The starting design was a 71-residue minibinder whose first and third helices lay against a helix and adjoining loop of its target, a NIPSNAP family protein from Chryseobacterium. Its C-terminal tail reached into a largely aromatic patch.

Target sequence: MYEISKENKQIFLDRFRDHALRIMKKYSFTIVSIWESEFNEKTEFVYLLEWKDENVMKTAWQGFMTDKEWKDIKMQTAKQYGNFVNEIEDRILKLTDFSPEKRLLK

Starting binder sequence: SKEAEALLEFLYSFREKAKNFNKEVPEAFEKLLKKVEKDYEKGEEELTPETEKALKEFDNELEKYLDKQPV

Here is the predicted structure of the unmutated complex.
């Protein structure tokens, strides 16, 4: 979960939609869902990923985070618009056996 | 020079934005700004080696900060 700048919310969302999604697919990310929220004057962005195991997750994240195109895009947008992200929280979740969905994607 | 002038325009536009990063980015930014202003005042044709080093340090600190933000 990311708390992001309200001022630059749409630029952050556009960057994710137009660039992060396709680069994540390059590294075999499985994206379940993507949400935005406005609550108590906080602008939040949330996405849920599904992983086969922890090693696949670590390898994919390492690739994505060191991807030259993605790093260049982050640098360029930071220089143009400033800082987008105020806080980041993440969690590893385990699907319960009583979930309506036995796996998160079809 | 044109190079120094273009860099100053960026730095002035980024000055307030730099404050919203960590401590290291604005510190590196201010060092860079001072050196570019000095080069510009002296009418240097190119950026001095000291200014080029400060520019690389600023880019490095910004990159380090952004590396903590996967998205």
């Amino acid at each position: 979960m990311y708390e992001i700048s309200k001022e630059n919310k749409q630029i952050f969302l556009d960057r994710f939609r137009d660039h992060a999604l396709r680069i994540m697919k390059k590294y075999s990310f499985t994206i379940v869902s993507i949400w935005e929220s406005e609550f108590n004057e906080k602008t939040e962005f949330v996405y849920l990923l599904e992983w086969k195991d922890e090693n696949v997750m670590k390898t994919a994240w390492q690739g994505f985070m060191t991807d030259k195109e993605w790093k260049d895009i982050k640098m360029q947008t930071a220089k143009q618009y400033g800082n987008f992200v105020n806080e980041i929280e993440d969690r590893i979740l385990k699907l319960t056996d009583f979930s309506p969905e036995k796996r998160l994607l079809k | 020079s044109k190079e120094a002038e273009a860099l100053l325009e960026f730095l002035y536009s980024f000055r307030e934005k730099a404050k919203n990063f960590n401590k290291e980015v604005p510190e590196a930014f201010e060092k860079l700004l001072k050196k570019v202003e000095k080069d510009y005042e002296k009418g240097e044709e190119e950026l001095t080696p000291e200014t080029e080093k400060a520019l690389k340090e600023f880019d490095n600190e910004l990159e380090k900060y952004l590396d903590k933000q996967p998205v």

The binder's Phe10, Phe14, Asp59 and Leu62 gathered around target Lys79, while its Glu63 and Asp67 paired with target Lys71. Every structure and effect on binding described here came from computation rather than experiment. Each round modified the best design so far, called the parent sequence.

## Round 1: Asp59 and Leu66

The substitutions p.Asp59Glu and p.Leu66Gln altered the third helix. Asp59 had formed a salt bridge with target Lys79, and Leu66 had rested against target Lys74, Met75 and Ala78. Predicted binding was greatly reduced, and the variant could not be placed reliably. A longer acid may have fitted poorly, or glutamine may have been too polar for leucine's site.

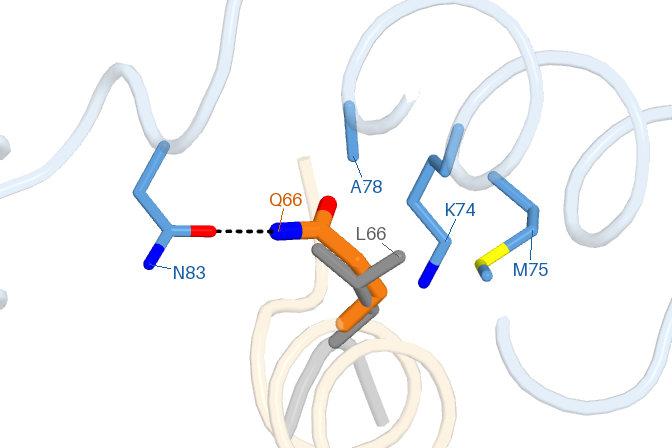
The p.Leu66Gln site, with the old side chain gray, the new one orange, and target Lys74, Met75, Ala78 and Asn83 blue. These views use one predicted model apiece and draw its polar contacts as dashes; the text follows the consensus of the predictions, so the two can differ.

## Round 2: Phe14, Phe21 and Leu62

Next came p.Phe14Thr, p.Phe21Gln and p.Leu62Val. Phe14 and Leu62 had flanked target Lys79, and Phe21 had covered target Gly82 and Asn83. The variant ranked far lower, with no dependable binding geometry. Each change removed nonpolar surface, which probably loosened the fit.

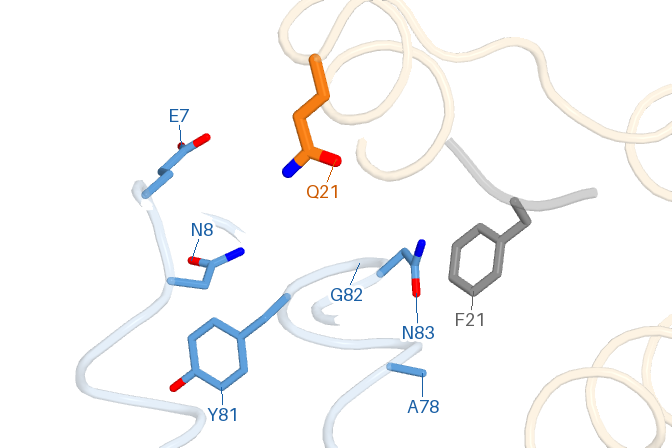
The p.Phe21Gln substitution, overlaid on the earlier pose near target Ala78, Tyr81, Gly82 and Asn83.

## Round 3: Phe10 and Asn20

With p.Phe10Tyr and p.Asn20Gln, a ring touching target Lys79 gained a hydroxyl, and a residue whose backbone hydrogen-bonded to target Asn83 grew longer. Predicted affinity decreased sharply. No trustworthy complex emerged, so contacts could not explain the loss.

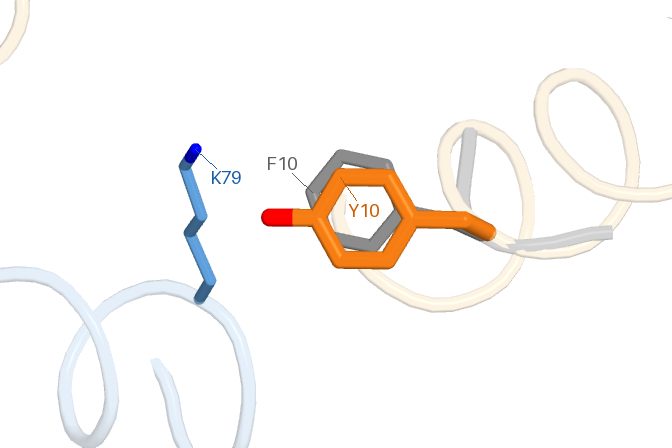
The p.Phe10Tyr substitution, overlaid on the earlier pose beside target Lys79.

## Round 4: Asp59, Asp67 and Pro70

This round combined p.Asp59Val, p.Asp67Glu and p.Pro70Met. The aspartates had paired with target Lys79 and Lys71 respectively, and Pro70 had leaned on target Trp61 and Met65. The set was predicted to be very damaging. Methionine kept proline's contacts, but both salt bridges vanished, as did that between binder Glu63 and target Lys71. Lost charge pairing was a plausible cause.

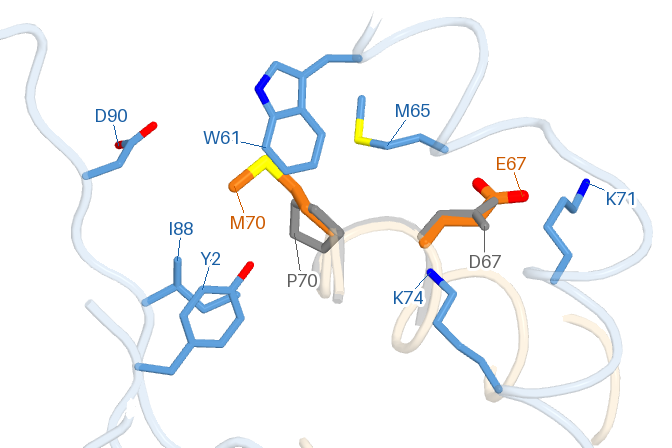
The p.Pro70Met and p.Asp67Glu sites with target Trp61, Met65, Lys71 and Lys74.

## Round 5: Asn20, Asp67 and Gln69

Here p.Asn20Gln joined p.Asp67Gln and p.Gln69Asp. Asn20 and Gln69 had hydrogen-bonded to target Asn83, Gln69 also touching target Val85 and Ile88, while Asp67 had paired with target Lys71. The design ranked far lower and had no credible placement. Neutralizing a salt bridge and putting a charge beside nonpolar residues could both have contributed.

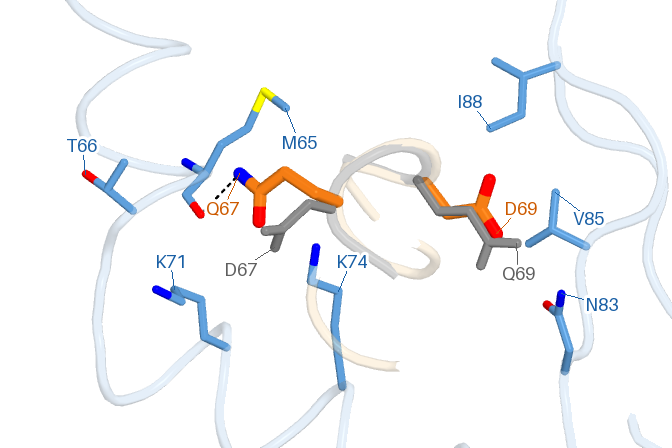
The p.Gln69Asp and p.Asp67Gln sites with target Lys71, Lys74, Asn83, Val85 and Ile88.

## Round 6: Lys53 and Tyr65

The pair p.Lys53Ala and p.Tyr65Gln replaced a lysine with no lasting target contact and a tyrosine that lay against, and hydrogen-bonded to, target Asn83. Predicted binding was reduced. Gln65 did not engage the target, and binder Phe14 and Asn20 lost contacts, although binder Lys23 gained a hydrogen bond to the backbone of target Val85. The ring may have helped seat the binder on this loop.

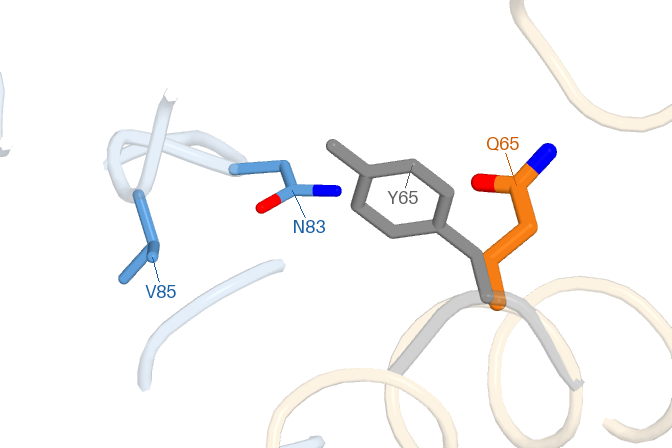
The p.Tyr65Gln site beside target Asn83 and Val85.

## Round 7: Glu63

On its own, p.Glu63Pro replaced a salt-bridge partner of target Lys71. Predicted affinity decreased steeply, leaving the binder's position uncertain. Proline both removes the charge and tends to break helices, and either effect might have been responsible.

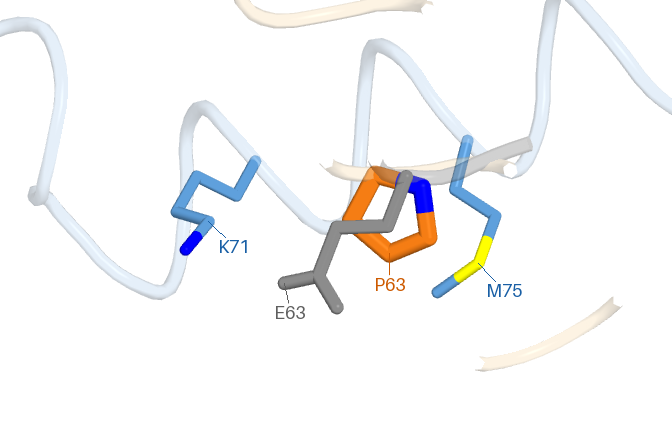
The p.Glu63Pro site with target Lys71 and Met75.

## Round 8: Asn20 and Val36

The starting design next received p.Asn20Gly and p.Val36Ala. Asn20 had bonded to target Asn83 through its backbone, while Val36, in the second helix, had no stable target contact. The variant ranked higher and became the parent sequence. Gly20 kept the bond, and binder Lys17 traded its hydrogen bond to target Gln80 for packing. Glycine may have suited the end of the first helix, but neither substitution was tested alone.

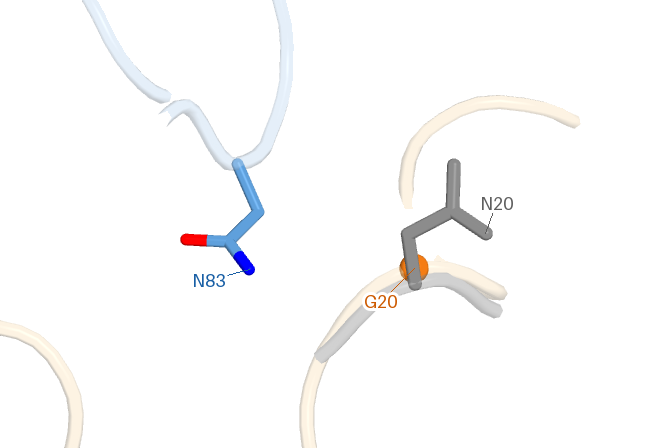
The p.Asn20Gly site next to target Asn83.

## Round 9: Leu62, Leu66 and Pro70

The substitutions p.Leu62Ile, p.Leu66Phe and p.Pro70Ala reshaped both leucines on target Met75 and the proline on target Trp61. Predicted binding was strongly reduced. Ala70 stayed engaged, but Ile62 lost target Lys79, and Phe66 lost target Met75 and the backbone bond to target Lys74. Shape apparently mattered here as well as hydrophobicity.

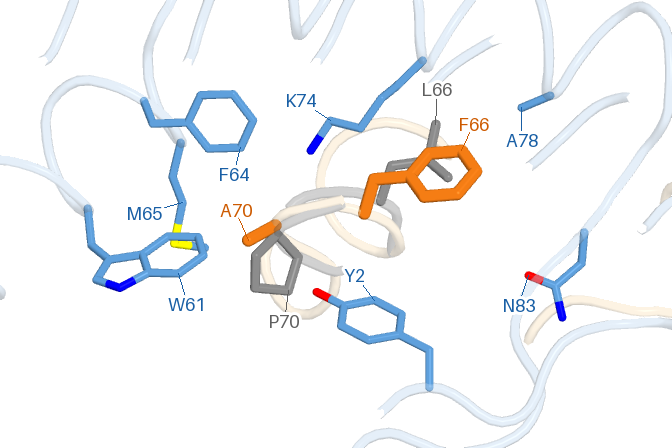
The p.Pro70Ala and p.Leu66Phe sites with target Trp61, Phe64, Met65, Lys74 and Ala78.

## Round 10: Lys42

In the second helix, p.Lys42Asn removed a charge that had no regular target partner. Predicted binding was essentially unchanged, and the parent sequence was retained. Asparagine also stayed off the interface, which probably explained the indifference.

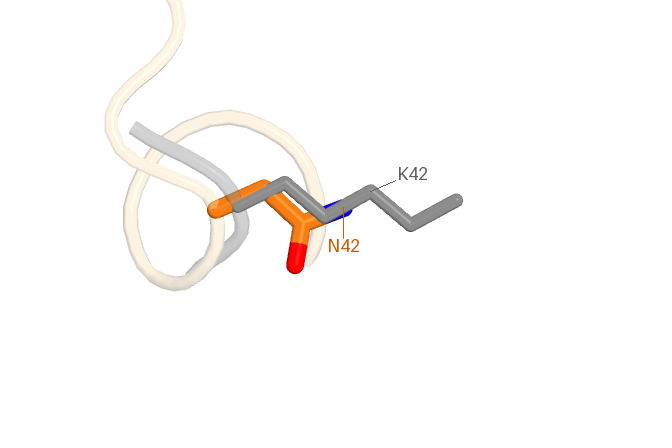
The p.Lys42Asn site, with no target residue near enough to draw.

## Round 11: Lys17 and Gln69

This round paired p.Lys17Glu with p.Gln69Met. Lys17 had stretched along target Gln80, Tyr81 and Gly82, and Gln69 had hydrogen-bonded to target Asn83. The result ranked far lower, without a reliable docked structure. Methionine cannot reproduce an amide's hydrogen bonding, though the charge reversal might equally have mattered.

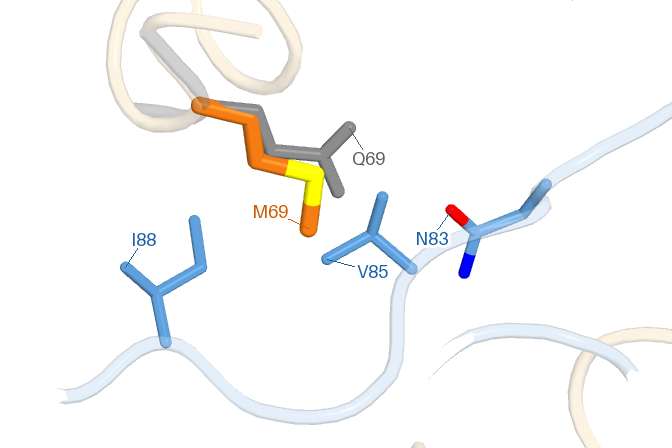
The p.Gln69Met site among target Asn83, Val85 and Ile88.

## Round 12: Lys17, Gln69 and Pro70

The trio p.Lys17Val, p.Gln69Tyr and p.Pro70Phe shortened the side chain beside target Tyr81 and enlarged tail residues touching target Val85 and Trp61. It was predicted to be severely damaging, and no convincing arrangement was found. The tail may have lacked room for the added rings.

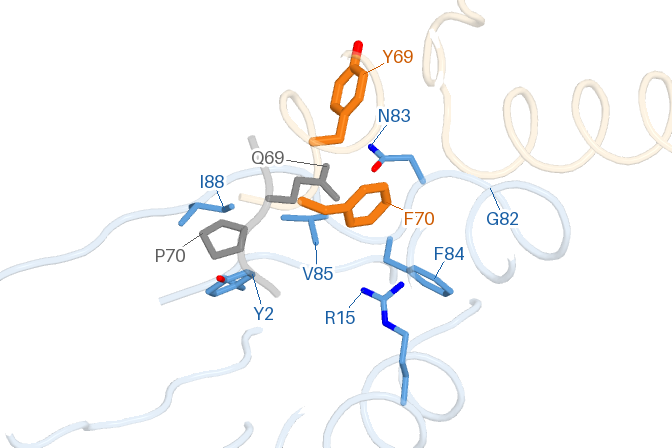
The p.Pro70Phe and p.Gln69Tyr substitutions, overlaid on the earlier pose near target Tyr2, Arg15, Asn83, Val85 and Ile88.

## Round 13: Lys42, Glu45 and Lys53

None of the residues replaced by p.Lys42Arg, p.Glu45Arg and p.Lys53Ala had consistently touched the target. The set was predicted to be tolerated, ranking about level, and was not carried forward. The new residues also made no lasting contacts, suggesting some freedom of charge at these sites.

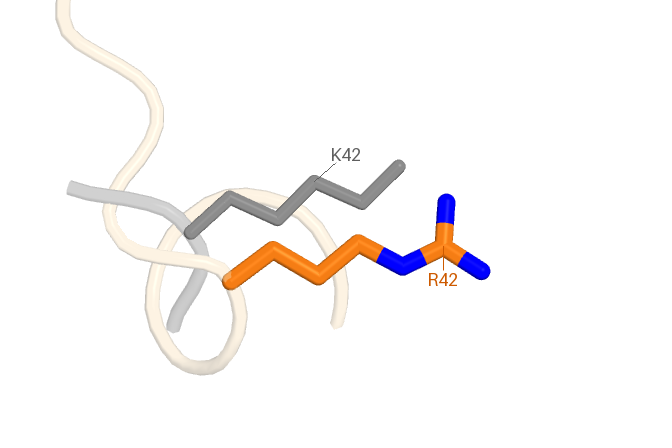
The p.Lys42Arg site, with no target residue in drawing range.

## Round 14: Lys2, Glu52 and Tyr65

Off the interface came p.Lys2Asn and p.Glu52Arg, while p.Tyr65Phe took the hydroxyl from the ring against target Asn83. Predicted affinity increased, and all three entered the parent sequence. Phe65 still lay on that asparagine without hydrogen-bonding to it. The ring therefore seemed more important than the hydroxyl, although any of the substitutions could have supplied the gain.

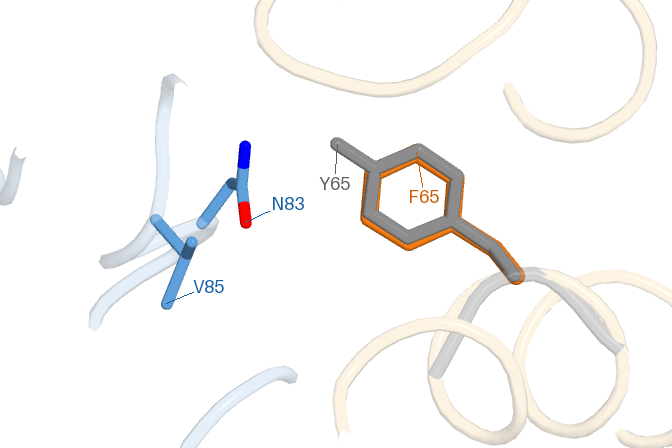
The p.Tyr65Phe site beside target Asn83 and Val85.

## Round 15: Ala4

Early in the first helix, p.Ala4Leu enlarged a residue with no persistent target contact. Predicted binding was improved, and this became the parent sequence. Leu4 did not engage the target either, so contacts offered no explanation. It may have steadied the binder's own fold.

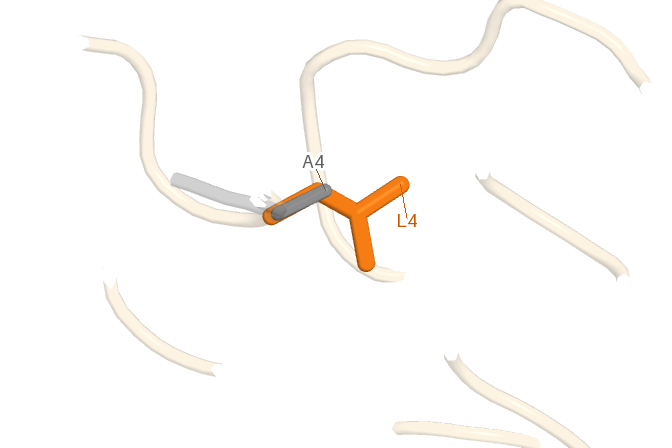
The p.Ala4Leu site, with no target residue close enough to show.

## Round 16: Phe10, Phe14 and Leu62

Together, p.Phe10Leu, p.Phe14Thr and p.Leu62Arg changed the nonpolar side chains around target Lys79. The variant ranked far lower. Leu10 and Thr14 only grazed that lysine, Arg62 lay against target Met75 and Ala78, and binder Gly20 lost its hydrogen bond. The lysine's hydrocarbon stem probably lost its cover, and a nearby positive charge may have added to the cost.

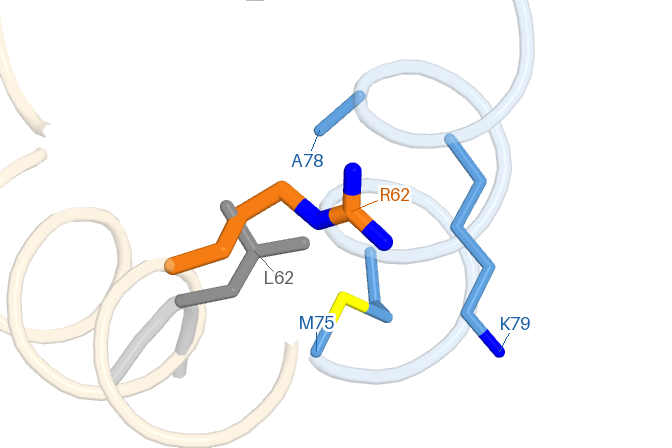
The p.Leu62Arg site with target Met75, Ala78 and Lys79.

## Round 17: Phe58

The substitution p.Phe58Tyr added a hydroxyl to a ring that only brushed target Lys79. Predicted affinity decreased greatly. Tyr58 made no stable target contact, a difference too small to explain the drop. The polar group perhaps disturbed packing within the binder.

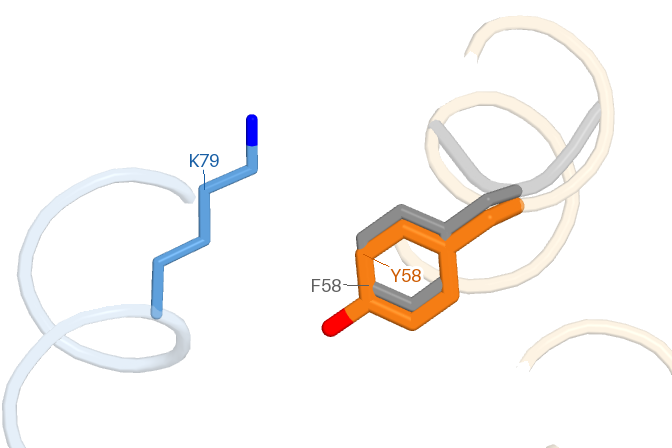
The p.Phe58Tyr site near target Lys79.

## Round 18: Phe14

Tested alone, p.Phe14Ile exchanged a ring on target Lys79 for a branched aliphatic side chain. It was predicted to be highly damaging. Ile14 scarcely reached the lysine, suggesting that this position needed phenylalanine's length or flat face, consistent with the earlier threonine variants.

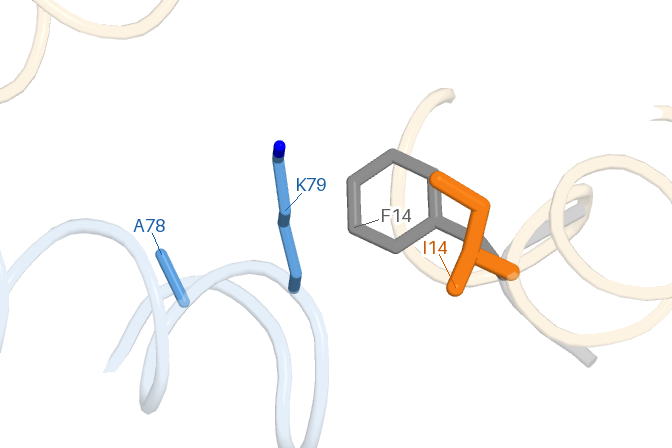
The p.Phe14Ile site with target Ala78 and Lys79.

## Round 19: Lys17, Phe21 and Phe65

The substitutions p.Lys17Gln, p.Phe21Ile and p.Phe65Leu replaced the lysine along target Gln80 to Gly82 and both rings on target Asn83. Predicted binding was much reduced. Gln17 lost target Gln80, Ile21 lost target Ala78 and Gly82, Leu65 disengaged, and binder Gly20 lost its hydrogen bond. The smaller side chains likely covered the loop less well.

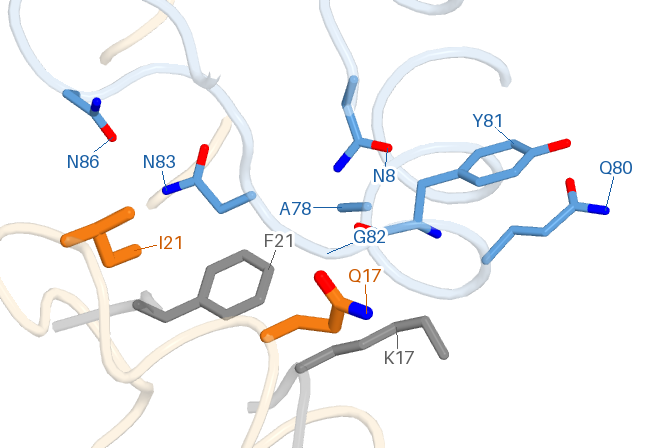
The p.Lys17Gln and p.Phe21Ile sites with target Ala78, Gln80, Tyr81, Gly82 and Asn83.

## What the predictions favored

The best design came from round 15 and ranked far higher than the start, with a confidently modelled interface. It carried p.Lys2Asn, p.Ala4Leu, p.Asn20Gly, p.Val36Ala, p.Glu52Arg and p.Tyr65Phe.

Final binder sequence: SNELEALLEFLYSFREKAKGFNKEVPEAFEKLLKKAEKDYEKGEEELTPETRKALKEFDNELEKFLDKQPV

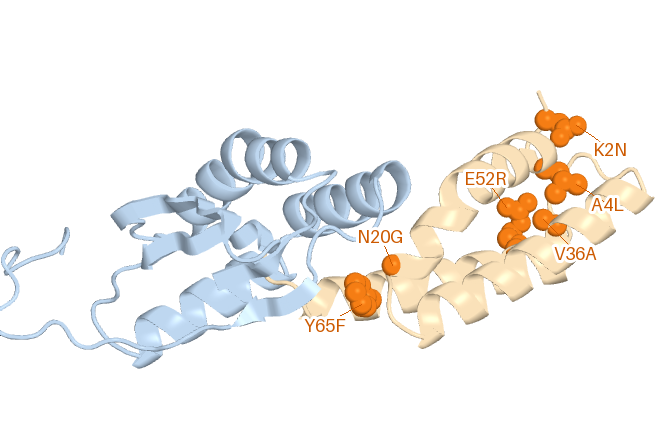
The final complex, with the target pale blue, the binder pale orange, and side chains that differ from the start as orange spheres.

The predictions favored surrounding target Lys79 with the binder's nonpolar Phe10, Phe14 and Leu62 and meeting its charge with Asp59, with the clearest evidence for the ring at position 14. They also favored binder acids at 63 and 67 facing target Lys71, and leucine at 66 against target Met75.

At the target's Gly82 and Asn83, the preferred binder offered rings at 21 and 65, a long lysine at 17 and a backbone hydrogen bond from Gly20. Its tail kept the amide of Gln69 and the compact Pro70, while Val71, never varied, sat among target aromatics. Most of these preferences were inferred from combined substitutions.

The predictions argued against shrinking interface rings, breaking salt bridges, crowding the tail, placing proline at binder position 63 or adding a hydroxyl to binder Phe58. They favored preserving the contact face, with modest trimming around the target's loop and adjustments elsewhere in the binder.